Substitutions in an antibody Fv against a Prevotella DUF3791 protein

The site on this DUF3791 domain-containing protein, from an unclassified Prevotella, posed a problem of mixed chemistry. Its largely helical surface placed charged and amide side chains among aromatic and aliphatic ones, so a binder had to cover nonpolar patches without stranding the polar groups between them. All structures and outcomes here came from computational prediction, and real binding may differ.

Target sequence: MIVNKNQLGRTLLQRFVEDTKVDMQVAMRFFYNSDFYASLQEESVNEDLDMLYSQFLHEFECAIATS

Starting antibody: VH: QVQLQQSGAELVKPGASVKLSCKASGYTFTNREMQWVKQRPGQGLEWIGEIFPSDGITNYNQKFKGKATLTVDTSSSTAYMQLSSLTSEDSAVYYCANMYDEFDYWGQGTTLTVSS VL: DVVMTQTPLSLPVSLGDQASISCRSSQSVQLAPNVHLLHWYLQKPGQSPKLLIYKASNRASGVPDRFSGSGSGTDFTLKISRVEAEDLGVYFCSQSQANPITFGGGTKLEIK

Folding the sequences together gives this model.
């Protein structure tokens, strides 16, 4: 199924908003502009969801820790 | 290198619809959202909404729900905004833009004039 | 909607003056302890807006260091240490912490 990257993205976003309480529209702008999303490959859809989520969350944590 | 090229000025009658375009180049179109902004003299800047080209999801300012419809054609890297039921209040310059941190590029603007 | 209030509406200066523009939001635009989703733009006559400062204090690429942004929570300031002719135009603040994205009413920087 070729649209699984978009379904994966929605799943990751829903979990992210639940965990962080960031407003959904702010989370969407971060996600779709992220290096994580730009690098996401079709084969990545078959990877461990928890691992992918950790990678995305890490990028967010780095972004909000800016000095 | 990033460029947002907007369609030309429009002169339309009240009650009509118009479809404005914004062609993107210099970046991967599906990696960034496209946002639309209205500017009237004396009214400042108003955010209309955004579309995420990768999956077509839109978020609208409540003020523009029913007025504006955002779409994309990913094969041509082009974003569109349709404005319906035009009135003189819709006369403005309309911008497409990416507005995310340092990735912030604006089109040159499209002037829409709604006149009897 | 988050209301963004800019002062002053008009700021006449002489070249070389220091200028200061205030932006106040009706609610916090803070995403994280050190991150405020508050941005500054300059629009010159006949041009589209151009980003100057993002996240309250980060200068966009190519923006001279005479521009600086500061503030937190609901009160933000843009400063220009020495105004040059190329700095003239209308300055806007904007917030992206809450939907809809909103802009201040603008401050016109002009020669007196």
């Amino acid at each position: 199924m070729i649209v699984n990257k978009n379904q994966l993205g929605r799943t990751l976003l829903q979990r992210f908003v639940e965990d962080t309480k960031v407003d959904m529209q702010v989370a969407m702008r971060f996600f779709y502009n992220s290096d994580f999303y730009a690098s996401l490959q079709e084969e990545s859809v078959n990877e461990d969801l928890d691992m992918l989520y950790s990678q995305f969350l890490h990028e967010f944590e780095c972004a909000i820790a800016t000095s | 290198q990033v460029q947002l090229q907007q369609s030309g000025a429009e002169l339309v009658k009240p009650g009509a619809s118009v479809k404005l375009s914004c062609k993107a180049s210099g970046y991967t179109f599906t990696n960034r959202e496209m946002q639309w902004v209205k500017q009237r003299p004396g009214q400042g800047l108003e955010w209309i909404g955004e579309i995420f080209p990768s999956d077509g999801i839109t978020n609208y300012n409540q003020k523009f729900k029913g007025k504006a419809t955002l779409t994309v054609d990913t094969s041509s890297s082009t974003a569109y905004m349709q404005l319906s039921s035009l009135t003189s209040e819709d006369s403005a310059v309309y911008y497409c833009a990416n507005m995310y941190d340092e990735f912030d590029y604006w089109g040159q603007g499209t002037t829409l004039t709604v006149s009897s | 909607d988050v209301v963004m209030t800019q002062t002053p509406l008009s700021l006449p200066v002489s070249l070389g003056d220091q200028a200061s523009i205030s932006c106040r939001s009706s609610q916090s635009v803070q995403l994280a302890p050190n991150v405020h989703l508050l941005h500054w733009y300059l629009q010159k006559p006949g041009q589209s807006p151009k980003l100057l400062i993002y996240k309250a204090s980060n200068r966009a690429s190519g923006v001279p260091d005479r521009f600086s942004g500061s503030g937190s929570g609901t009160d933000f300031t843009l400063k220009i240490s020495r105004v040059e002719a190329e700095d003239l135009g209308v300055y806007f603040c904007s917030q992206s912490q809450a939907n809809p994205i909103t802009f201040g009413g603008g401050t016109k920087l002009e020669i007196k």

Numbering runs sequentially along each chain.

1. The first step combined heavy-chain I57V with light-chain N34G and Q97L. The isoleucine had rested on target M28, while the asparagine grazed target T66 and the glutamine grazed D23 and V26. The variant ranked about the same and was not kept. Valine still reached M28, and both light-chain positions stayed marginal, which probably explained the indifference.

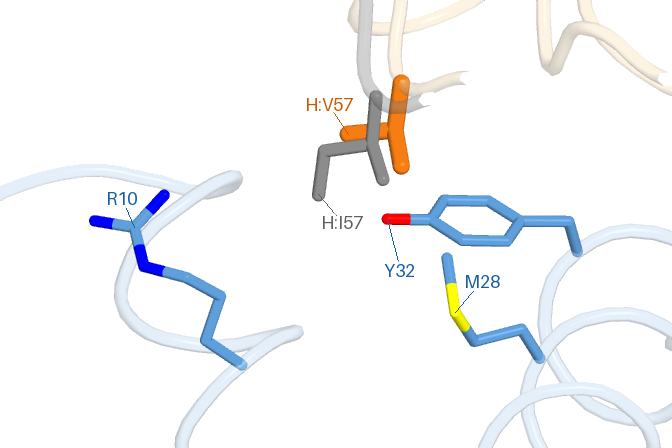
Heavy-chain I57V near target R10, M28 and Y32, with the old side chain gray, the new one orange and target residues blue. In every panel, a dashed line is a polar contact in that particular model; the description keeps to bonds found in a majority of the models.

2. Heavy-chain R32K and Y100L replaced an arginine hydrogen-bonded to target N33 and a tyrosine lying against target R29, F30 and N33. Predicted affinity was lower, so the starting design stood. Lysine bonded to the N33 backbone, and leucine kept R29 and N33 but missed F30. Heavy-chain E33 also gained a salt bridge to R29. These mixed changes did not clearly explain the decline.

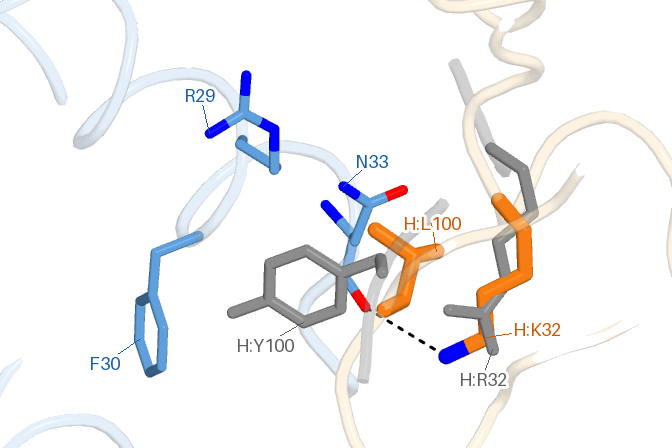
Heavy-chain Y100L and R32K with target R29, F30 and N33.

3. Heavy-chain E50F and Y100I came with light-chain V35Y. The glutamate had formed a salt bridge with target R29, the tyrosine had covered R29, F30 and N33, and the valine had met target I64. The modelled interaction got much weaker, and the set was dropped. The new tyrosine added target A63, but isoleucine retained only N33, and phenylalanine touched R29 without balancing its charge. Losing the salt bridge was a plausible cost.

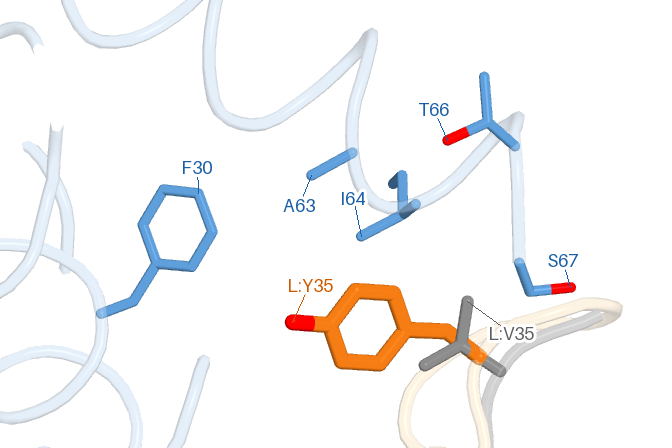
Light-chain V35Y with target F30, A63, I64, T66 and S67.

4. This step made heavy-chain R32N, D55M and Y100E. The arginine had bonded to target N33, the aspartate had touched target N6 and bonded to Y32, and the tyrosine had covered R29, F30 and N33. The variant ranked far worse and was discarded. The prediction could not place the antibody reliably, leaving no contacts to interpret.

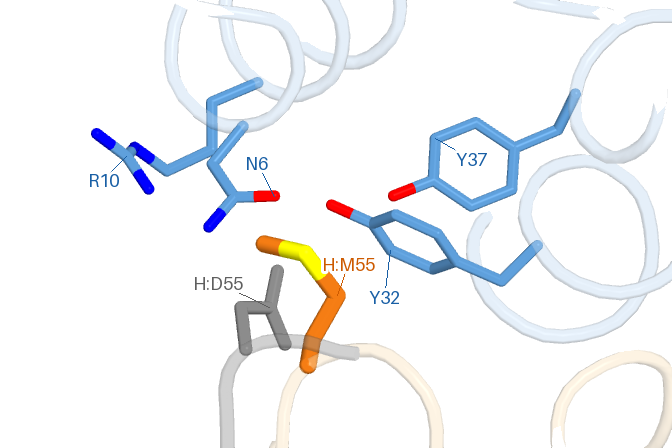
Heavy-chain D55M with target N6, R10, Y32 and Y37.

5. Heavy-chain R32K, E33S and I57V changed the arginine and glutamate bonded to target N33, and the isoleucine on target M28. Predicted affinity was higher, making this the best design so far. Lysine bonded to the N33 backbone, serine engaged N33 through both backbone and side-chain hydrogen bonds, and valine only skimmed M28 and Y32. A compact hydroxyl probably suited the target amide. E33S was the only substitution not tried before, although it was never tested alone.

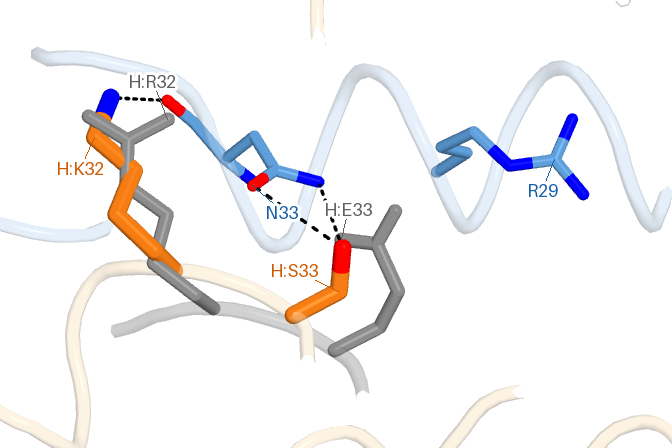
Heavy-chain E33S and R32K with target R29 and N33.

6. Next came heavy-chain D55P and Y100L. The aspartate had touched and hydrogen-bonded to target Y32, and the tyrosine still covered target R29, F30 and N33. The pair was superior by the score and was carried forward. Proline lay against target Y32 and Y37, leucine kept R29 and N33, and heavy-chain S54 moved its hydrogen bond from Y37 to target Q41. Proline's nonpolar ring may have suited the aromatic surface. Given step 2, leucine's contribution remained uncertain.

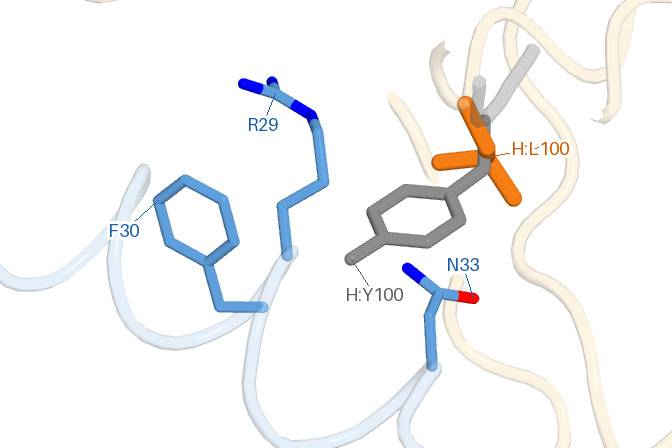
Heavy-chain Y100L with target R29, F30 and N33.

7. Light-chain L31V, L37F and N99Q altered a leucine on target F30 and I64, another leucine at the edge of F30, and an asparagine bonded to target Q25 and R29. Together they were expected to hurt and were not adopted. Neither valine nor phenylalanine held a consistent contact, and glutamine lost the Q25 hydrogen bond. Valine was probably too short for the hydrophobic patch.

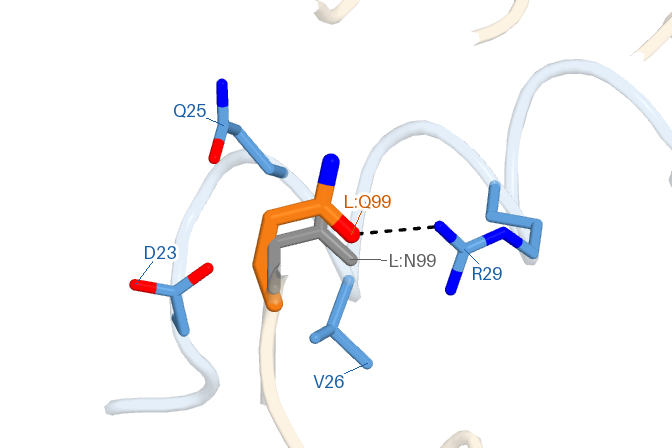
Light-chain N99Q with target D23, Q25, V26 and R29.

8. Heavy-chain E50S accompanied light-chain N34L and N99Y. The glutamate had paired with target R29, N34 had brushed target A65 and T66, and N99 had bonded to target Q25 and R29. Predicted affinity was far lower, and the step 6 design remained. Serine lost touch with the target, leucine merely grazed S67, and tyrosine lay on Q25 and V26 without hydrogen bonds. Stripping R29 of polar partners was the likely penalty.

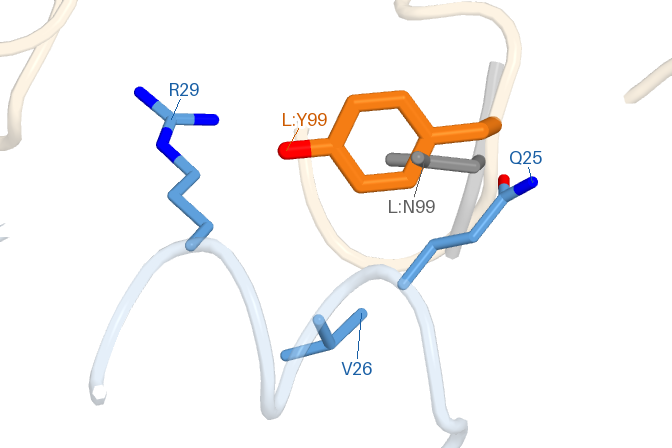
Light-chain N99Y with target Q25, V26 and R29.

9. Heavy-chain K32Y and P55D were combined with light-chain N99E. The lysine had by then only grazed target N33, the proline had met target Y32 and Y37, and the asparagine had linked Q25 and R29. This variant proved far inferior by the score and was set aside. Tyrosine stayed peripheral, while aspartate regained N6 and the Y32 hydrogen bond but missed Y37. Glutamate bonded only to Q25, suggesting that opposite charge alone could not secure R29.

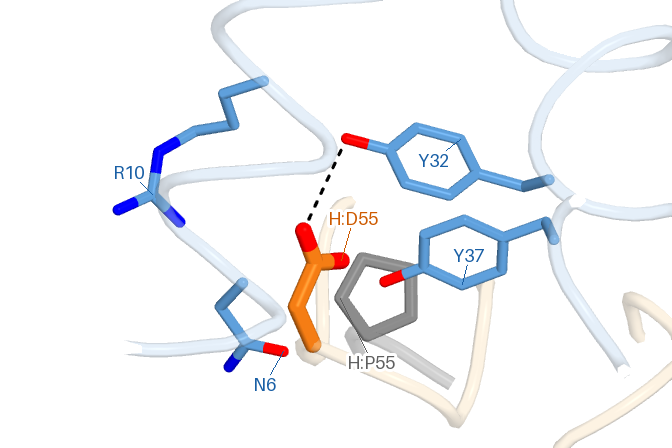
Heavy-chain P55D with target N6, R10, Y32 and Y37.

10. Heavy-chain P55Y and L100Q, with light-chain L37I, replaced the proline on target Y32 and Y37, the leucine on R29 and N33, and the leucine near F30. The design ranked much worse and was abandoned. Tyrosine added hydrogen bonds to target N6 and Y37, glutamine kept the leucine's neighbours, and isoleucine lost contact. Packing elsewhere on target Q25, M28 and F30 thinned, perhaps outweighing the new bonds.

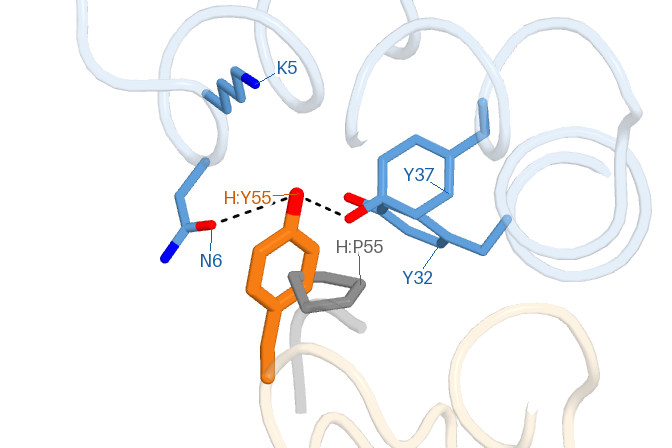
Heavy-chain P55Y with target K5, N6, Y32 and Y37.

11. Heavy-chain F52L and light-chain L31F exchanged a phenylalanine spanning target M28, R29 and Y32 and a leucine on target F30 and I64. The modelled interaction weakened sharply, and neither was retained. The new phenylalanine reached target V22, F60 and I64, but the new leucine held only Y32. Losing the broad ring over M28 and R29 seemed the likelier cause.

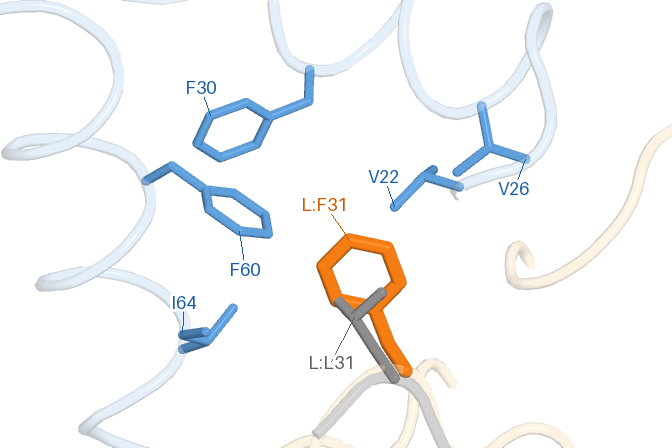
Light-chain L31F with target V22, V26, F30, F60 and I64.

12. Heavy-chain N31Y joined light-chain L31F and S96N. The asparagine had skimmed target Y32, N33 and A38, the leucine had met F30 and I64, and the serine had brushed V26 and R29. The modelled interaction got stronger, and this became the best design so far. Tyrosine stretched over target A38, Q41 and E42, bonding to E42, while heavy-chain T30 gained hydrogen bonds to Q41. Phenylalanine again reached V22, F60 and I64, and asparagine made a backbone hydrogen bond to R29. The two rings probably filled underused edges of the site.

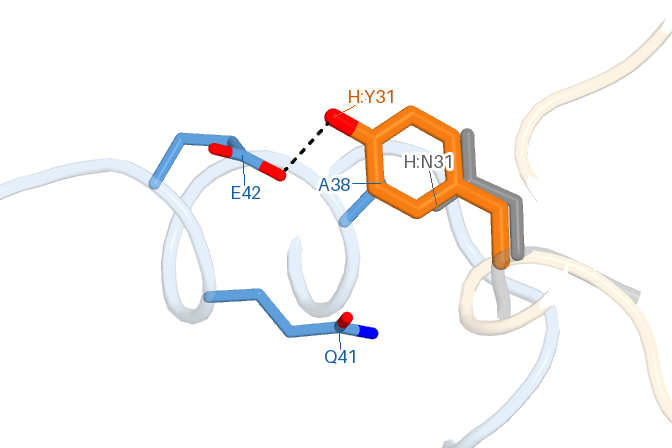
Heavy-chain N31Y with target A38, Q41 and E42.

13. Heavy-chain E50D and L100W were tried with light-chain N58Q. The glutamate had paired with target R29, the leucine had touched R29 and N33, and the asparagine had grazed target S67. Predicted affinity fell, and the set was rejected. Aspartate kept the salt bridge, tryptophan added target F30, and glutamine bonded to the S67 backbone. Although heavy-chain N59 left target M28, the contacts offered no clear explanation.

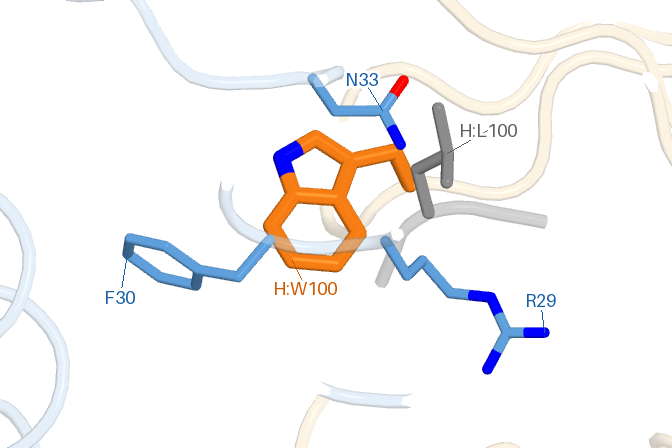
Heavy-chain L100W with target R29, F30 and N33.

14. Heavy-chain T30S and light-chain N96S changed the residues hydrogen-bonded to target Q41 and R29, respectively. The ranking hardly moved, and the step 12 design stayed. Heavy-chain S30 preserved the Q41 bonds, whereas light-chain S96 lost the R29 bond. That bond and the threonine methyl thus seemed dispensable, pointing to the aromatic pair as the source of the gain in step 12.

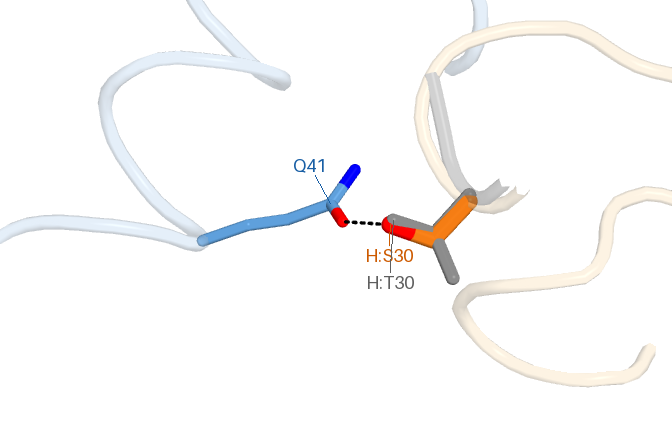
Heavy-chain T30S with target Q41.

15. Heavy-chain Y31K and V57W came with light-chain N99Y. The tyrosine had covered target A38, Q41 and E42, the valine had met M28, and the asparagine had linked Q25 and R29. The combination was inferior by the score and went no further. Lysine formed a salt bridge with E42, tryptophan spread over target R10, M28 and Y32, and the new tyrosine bonded to R29. However, heavy-chain T30 lost its Q41 bonds and heavy-chain E50 its salt bridge, probably offsetting those gains.

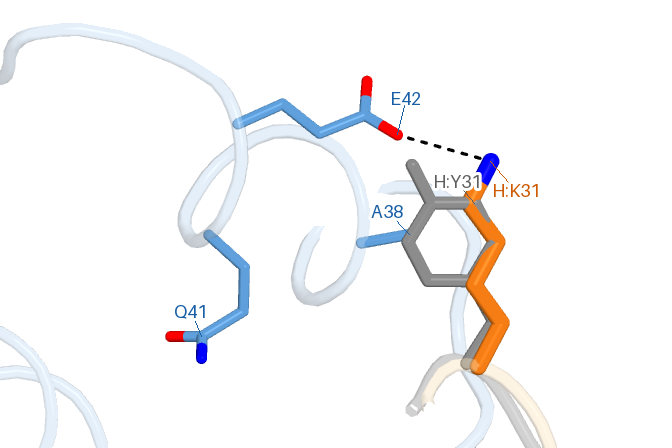
Heavy-chain Y31K with target A38, Q41 and E42.

16. Heavy-chain K32A and F52Y were combined with light-chain Q97Y. The lysine had bonded to the target N33 backbone, the phenylalanine had spanned M28, R29 and Y32, and the glutamine had brushed V26. These were expected to hurt badly and were not kept. Alanine lost the N33 bond, heavy-chain Y52 added one to the R29 backbone, and light-chain Y97 stayed marginal. The lost bond or a poorly accommodated hydroxyl could have contributed, but neither was isolated.

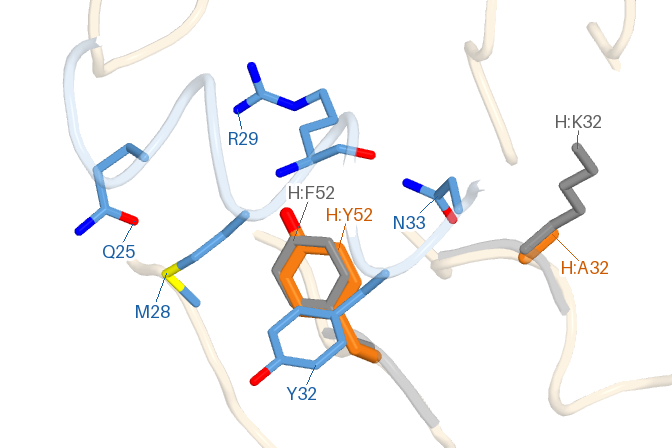
Heavy-chain F52Y and K32A with target Q25, M28, R29, Y32 and N33.

The step 12 design was the best overall, ranking far better than the start with a confidently predicted interface. It carried heavy-chain N31Y, R32K, E33S, D55P, I57V and Y100L, and light-chain L31F and S96N.

Final antibody: VH: QVQLQQSGAELVKPGASVKLSCKASGYTFTYKSMQWVKQRPGQGLEWIGEIFPSPGVTNYNQKFKGKATLTVDTSSSTAYMQLSSLTSEDSAVYYCANMLDEFDYWGQGTTLTVSS VL: DVVMTQTPLSLPVSLGDQASISCRSSQSVQFAPNVHLLHWYLQKPGQSPKLLIYKASNRASGVPDRFSGSGSGTDFTLKISRVEAEDLGVYFCSQNQANPITFGGGTKLEIK

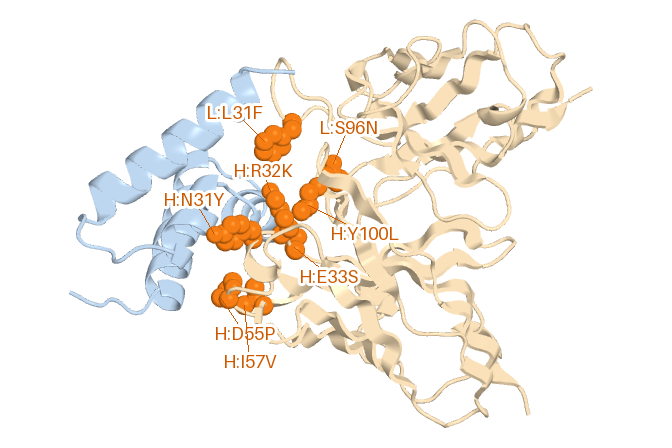
The final complex, with the target pale blue, the binder pale orange and side chains that differ from the start as orange spheres.

Although every step changed several residues, the predictions favored a consistent pattern. Target R29 was best served by heavy-chain E50 for charge and light-chain N99 for hydrogen bonds shared with target Q25. Target N33 suited a small hydroxyl at heavy-chain 33, flanked by K32 and L100 of that chain. Target M28 and Y32 favored heavy-chain F52, with compact nonpolar residues at 55 and 57. The edges favored rings: heavy-chain Y31 over target A38, Q41 and E42, beside a hydroxyl at heavy-chain 30, and light-chain F31 against target V22, F60 and I64. The changes to avoid, on these predictions, were removing the polar partners of R29, replacing heavy-chain F52 or P55, and adding bulk at the expense of established contacts.